The binder covers a mostly helical surface of the bacterial ribonuclease VapC, where leucines and aromatic rings lie beside an acidic loop. It is a 74-residue minibinder that meets this surface with four strands and their connecting loops.

Target: MIVDTSAIIALIREEPETAWIVPLLLDNFGKAKMSLANYLEAAIAVDGNDDEVLSDRLDWIIKHWAIELVPVSRHHVEVAREAYRLFGKGRHEARLNFGDCFAYALARTTGEPLLSKGSDFAQTDIRSAR

Starting binder: MTLKEEMKKEVGKALKEVLKLAEEVLEIETMLTDLQLFVYVIYIDKDGKKKRAIIYRSKYVDVVVGIKEVDENQ

Structure prediction before any mutation:
């Protein structure tokens, strides 16, 4: 199962969507994967808040939920670029942003479903974990 | 009484149940936030298998437990 930035942020920020995100993370305990690009996106989001408690939660969650951080390959970048051409912000109703394109690329290349908080991927060819 | 006290009570019950599965406990780590309590346990079960467990409770999620065998290569 591929984990998008939004799902990890929901857990860090204690959002109501954890009610359905947490069971899916547990069902995939030790099998969840996240692109390093989405990890950096999550890190920027929490580090930019001047709240060290939130920043520390990110790394604690990644470690203890055994989420694999996957390096970005050239192939991932090529797939992410095509995702933007098809589904990008201002081009498609899905409105994929920069981070979304890497989550898409990892899900597409692995064939695994994607865990995301929102509906941005619902109009793409990516299967939802929810 | 408080959400934190309630979380500690319910997670404490679940932790006692997980520890009954253990022949030997190797590690316990916890994280308590305003709305969430995480407990992470590494243990050797009664069959000699190394296991990892997450116990979680929050404002939005009643107590849940995830258990997996620890692979030697991960």
């Amino acid at each position: 199962m591929i984990v998008d930035t939004s799902a990890i942020i929901a857990l860090i920020r204690e959002e109501p969507e954890t009610a359905w995100i947490v069971p899916l993370l547990l069902d995939n305990f030790g099998k969840a994967k996240m692109s390093l690009a989405n990890y950096l996106e999550a890190a920027i989001a929490v580090d930019g808040n001047d709240d060290e408690v939130l920043s520390d939660r990110l790394d604690w969650i990644i470690k203890h939920w055994a989420i694999e951080l996957v390096p970005v390959s050239r192939h991932h970048v090529e797939v992410a670029r095509e995702a933007y051409r098809l589904f990008g912000k201002g081009r498609h109703e899905a409105r994929l942003n920069f981070g979304d394109c890497f989550a898409y690329a990892l899900a597409r290349t692995t064939g695994e479903p994607l865990l995301s908080k929102g509906s941005d991927f619902a109009q793409t060819d990516i299967r939802s974990a929810r | 009484m408080t959400l934190k006290e309630e979380m500690k009570k319910e997670v404490g019950k679940a932790l006692k149940e997980v520890l009954k599965l253990a022949e030997e406990v190797l590690e316990i780590e916890t994280m308590l936030t305003d709305l969430q309590l995480f407990v992470y346990v590494i243990y050797i079960d009664k069959d000699g298998k190394k296991k990892r467990a997450i116990i979680y409770r929050s404002k939005y999620v009643d107590v849940v437990v995830g258990i997996k065998e620890v692979d030697e290569n991960q």

All structures and outcomes here are computed predictions, untested by experiment. Each mutant is built from and compared with the reference, the best design so far.

## Mutant 1: Y60Q

Does Y60Q make the predicted association less stable?

Result: No, stability is about the same. In a binder loop, Tyr60 rests against target Glu15 and Pro16. Glutamine keeps the Pro16 contact and hydrogen-bonds to target Glu14, but binder Thr33, Leu35 and Gln36 lose bonds to that residue, perhaps cancelling the gain.

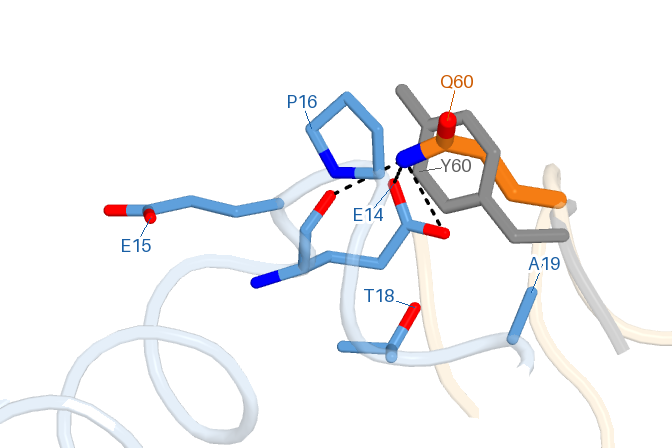
Y60Q beside Glu14, Glu15 and Pro16, with the old side chain gray, the new one orange and target residues blue. The close-ups each come from a single predicted structure, whose polar contacts are dashed; a bond that most other predictions lack is treated as absent in the text.

## Mutant 2: Q36F

Is it true that Q36F leaves predicted binding unaffected?

Result: No, it drops. On the binder's second strand, Gln36 hydrogen-bonds to target Glu14 and the backbone of target Leu11. Phenylalanine touches target Glu14 and Arg57 without these bonds, suggesting that packing cannot replace them.

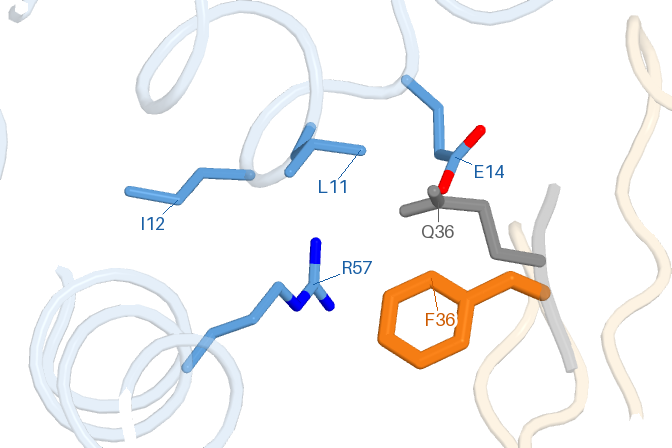
Q36F near target Leu11, Glu14 and Arg57.

## Mutant 3: Y60H

Is Y60H expected to bind less or more avidly than the reference?

Result: About equally avidly. Like glutamine, histidine hydrogen-bonds to target Glu14 while binder Thr33 and Leu35 lose their bonds to it, apparently another even exchange.

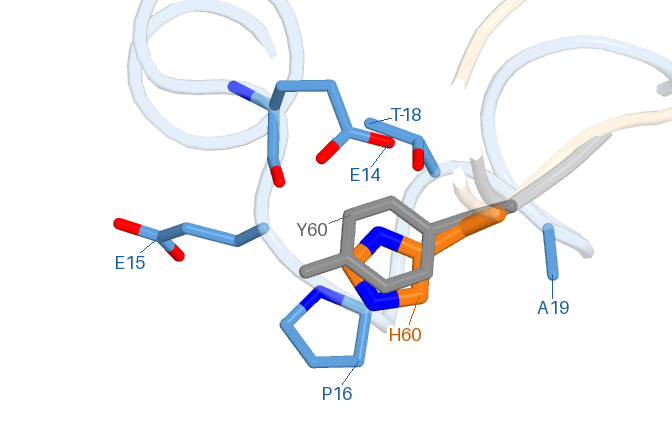
Y60H near target Glu14, Glu15 and Pro16.

## Mutant 4: S58L

Does S58L destabilize the modelled complex?

Result: Yes, it becomes less stable. Ser58, on the binder's third strand, only grazes target Thr18. Leucine packs against target Thr18 and Val22, but binder Leu35 and Gln36 lose backbone bonds to target Glu14. The added bulk may shift the binder.

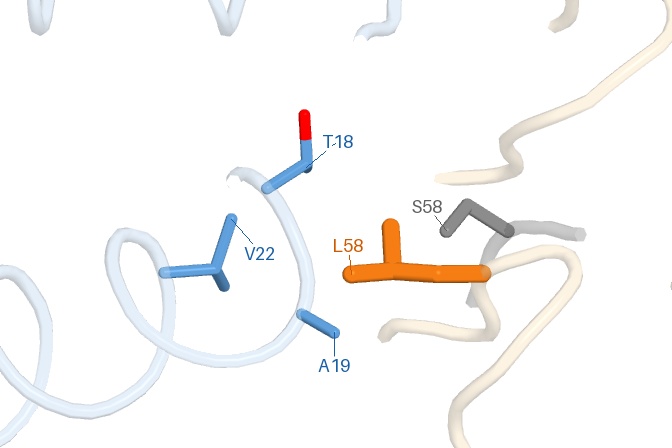
S58L near target Thr18, Ala19 and Val22.

## Mutant 5: F38P

Would F38P leave computed binding unchanged?

Result: No, it falls sharply. Phe38, on the binder's second strand, nestles among target Leu11, Trp60 and Trp65. The mutant cannot be placed reliably, so its contacts are unknown. Proline removes the aromatic ring and probably disrupts the strand.

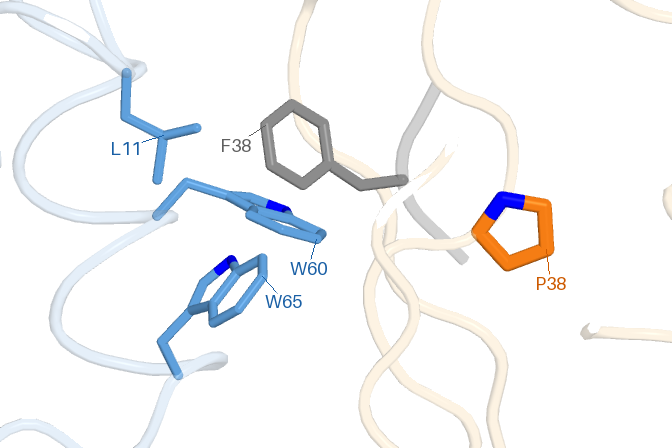
F38P laid onto the reference's pose, near target Leu11, Trp60 and Trp65.

## Mutant 6: R52Y

Is R52Y predicted to bind less or more avidly?

Result: About equally avidly. On the binder's third strand, arginine and tyrosine both lean on target Phe29, and the ring seems to offer no net advantage.

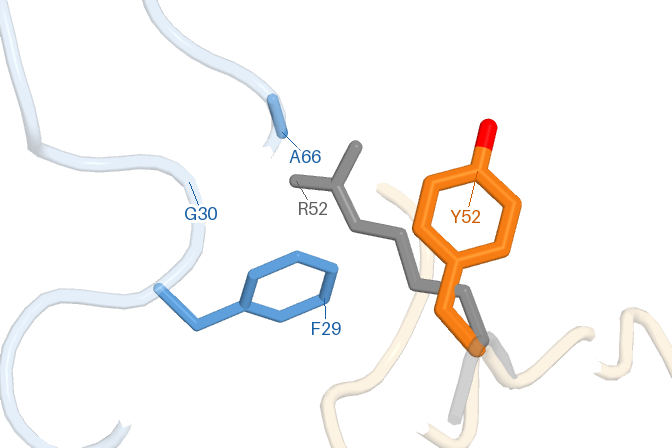
R52Y near target Phe29, Gly30 and Ala66.

## Mutant 7: R52Q

Does R52Q make the computed association less stable?

Result: No, it becomes more stable, and this mutant is the new reference. Glutamine retains the contact with target Phe29, while binder Lys68 reaches target Gly30. A neutral side chain smaller than tyrosine may fit better, though the contacts do not clearly explain the gain.

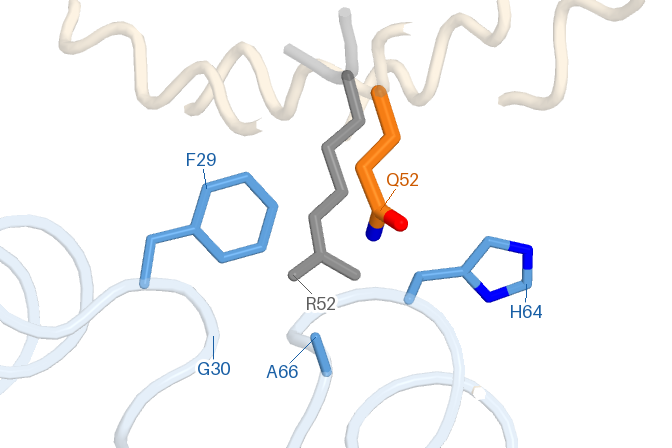
R52Q near target Phe29, Gly30 and His64.

## Mutant 8: L35H

Is predicted binding unaffected by L35H?

Result: Yes, essentially. In a binder loop, Leu35 touches target Glu14 and makes a backbone hydrogen bond to it. Histidine also touches and bonds to this glutamate, plausibly filling the same role.

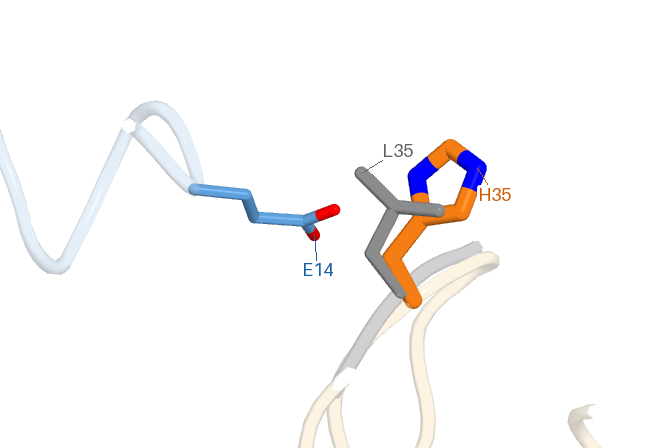
L35H beside target Glu14.

## Mutant 9: K68E

Would you expect K68E to bind less or more avidly?

Result: About equally avidly, as modelled. On the binder's fourth strand, Lys68 touches target Phe29 and Gly30, while glutamate keeps only Phe29. Reversing the charge brings no evident benefit, despite the nearby target Lys31.

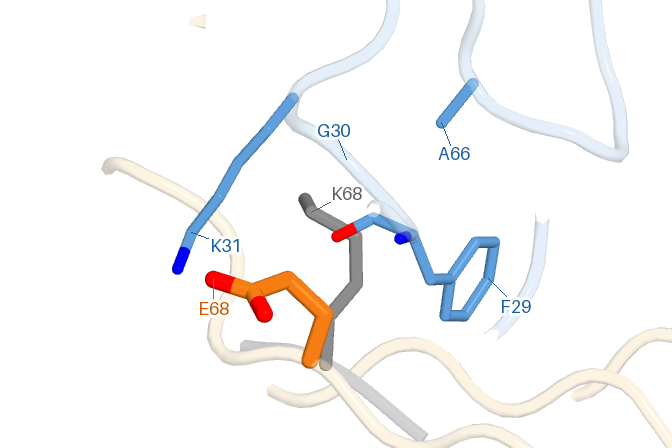
K68E near target Phe29, Gly30 and Lys31.

## Mutant 10: I54R

Does I54R make the modelled association less stable?

Result: Yes, far less stable. Ile54, on the binder's third strand, sits against target Leu26, Phe29, His64 and Trp65. Arginine bonds to the His64 backbone but loses Leu26 and Trp65. Placing a charge in this hydrophobic patch is probably costly.

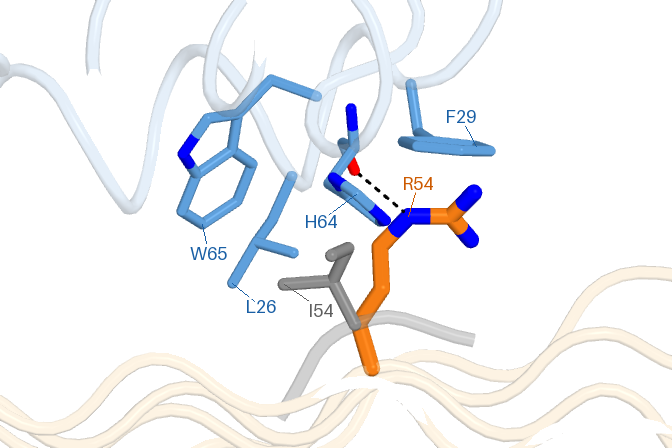
I54R among target Leu26, Phe29, His64 and Trp65.

## Mutant 11: K68S

Is it true that K68S leaves computed binding unaffected?

Result: No, it rises, and K68S joins R52Q in the reference. Serine keeps the contact with target Phe29 and gives up Gly30. Since glutamate does not help here, the benefit may come from being small and neutral rather than simply from losing a positive charge.

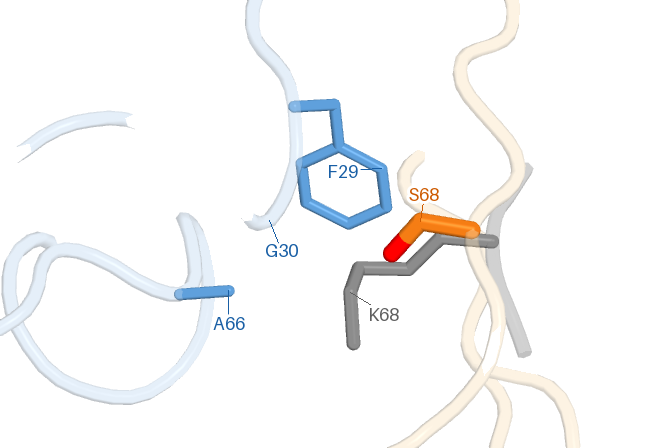
K68S near target Phe29, Gly30 and Ala66.

## Mutant 12: G66N

Is G66N predicted to bind less or more avidly than the reference?

Result: Less avidly. Gly66, on the binder's fourth strand, hardly meets target Leu26 and Phe29. Asparagine bonds to the Leu26 backbone, but binder Ser68 parts from target Phe29, possibly through crowding.

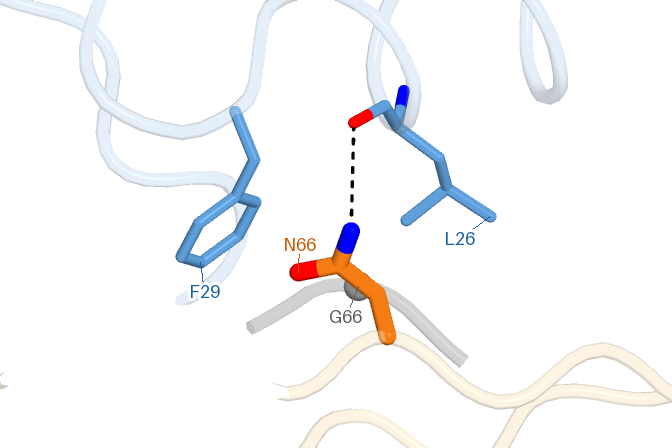
G66N near target Leu26 and Phe29.

## Mutant 13: Y40A

Does Y40A destabilize the predicted complex?

Result: No, stability is about the same. Tyr40, on the binder's second strand, lies against target His64. Alanine touches both His64 and target Trp60, so the ring appears dispensable.

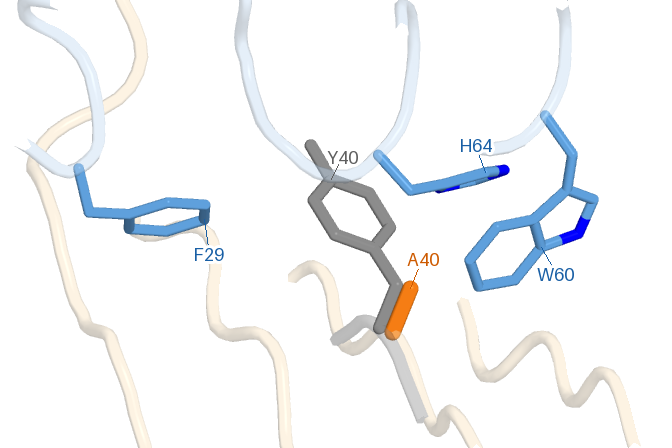
Y40A near target Phe29, Trp60 and His64.

## Mutant 14: T33Y

Would T33Y leave modelled binding unchanged?

Result: No, it drops steeply. In a binder loop, Thr33 hydrogen-bonds to target Glu14 and touches target Arg57. Tyrosine reaches target Val53 but loses the bond, and binder Leu35 also lets go of Glu14. The large ring probably displaces the loop.

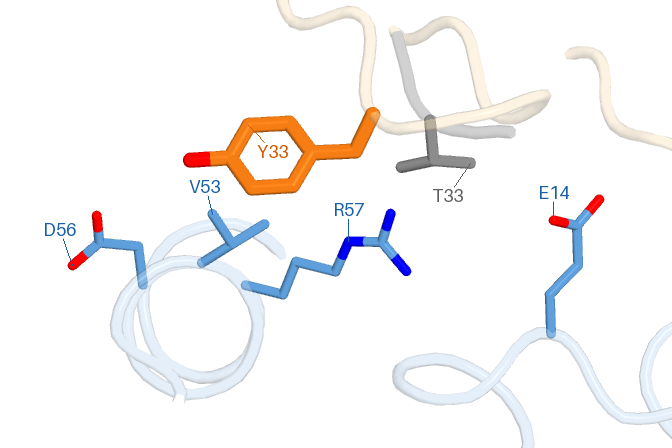
T33Y near target Glu14, Val53 and Arg57.

## Mutant 15: D34P

Is D34P expected to bind less or more avidly?

Result: About equally avidly. In the same binder loop, Asp34 puts a negative charge near target Glu14. Proline removes that charge and only brushes target Glu14 and Arg57, suggesting that the repulsion matters little.

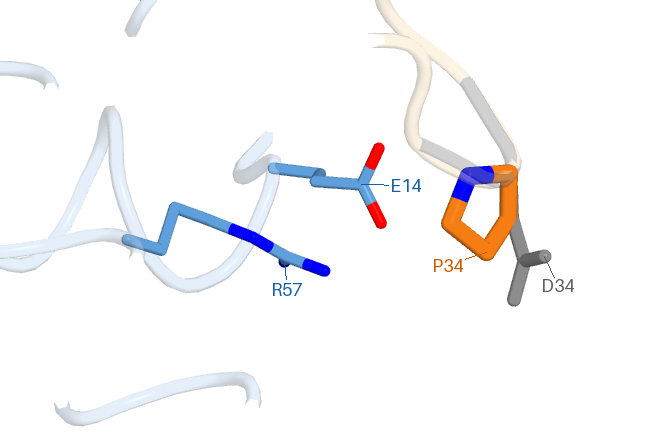
D34P near target Glu14 and Arg57.

## Mutant 16: I54M

Does I54M make the predicted association less stable?

Result: No, it becomes more stable, and the mutation is kept. In the current reference, binder Ile54 touches only target Phe29 and Trp65. Methionine also reaches target Leu26, Trp60 and His64. Its flexible chain likely fills the patch without the cost of arginine's charge.

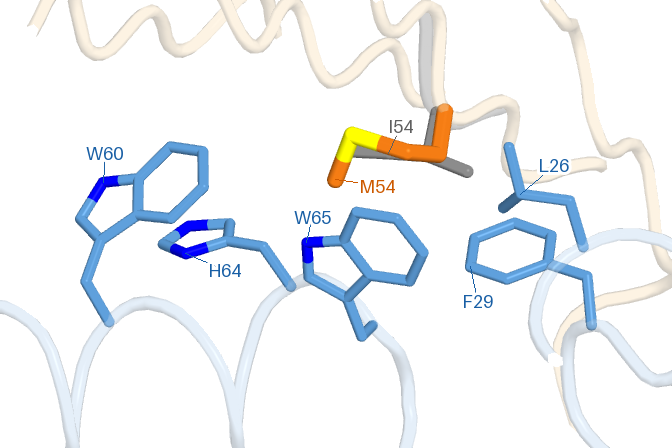
I54M among target Leu26, Phe29, Trp60, His64 and Trp65.

## What this target wants

The best design carries R52Q, K68S and I54M. It is predicted to bind far better than the start, with a confidently modelled interface.

Final binder: MTLKEEMKKEVGKALKEVLKLAEEVLEIETMLTDLQLFVYVIYIDKDGKKKQAMIYRSKYVDVVVGISEVDENQ

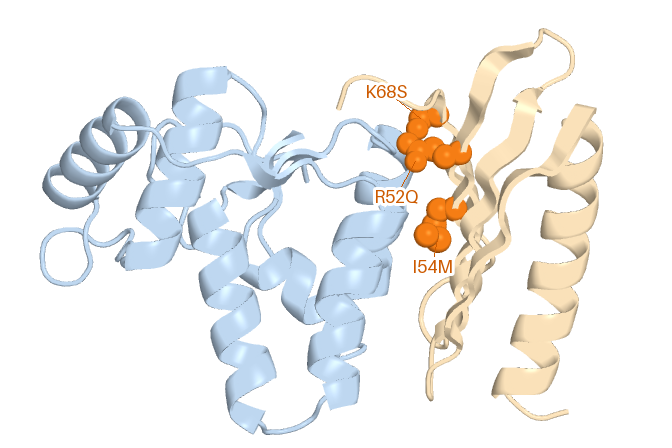
The final complex, with the target pale blue, the binder pale orange and the side chains from R52Q, I54M and K68S as orange spheres.

The predictions favor a hydrophobic center, with binder Phe38 against target Leu11, Trp60 and Trp65, and a flexible nonpolar side chain at binder position 54 reaching from those tryptophans to target Leu26 and Phe29. Around target Glu14, they favor hydrogen-bonding side chains such as binder Thr33 and Gln36. Beside target Phe29, they prefer modest, neutral polar residues such as binder Gln52 and Ser68.

Binder positions 34, 35, 40 and 60 tolerate the substitutions tried. The predictions argue against proline at binder position 38, arginine at 54, aromatic rings at 33 and 36, and added bulk at 58 and 66.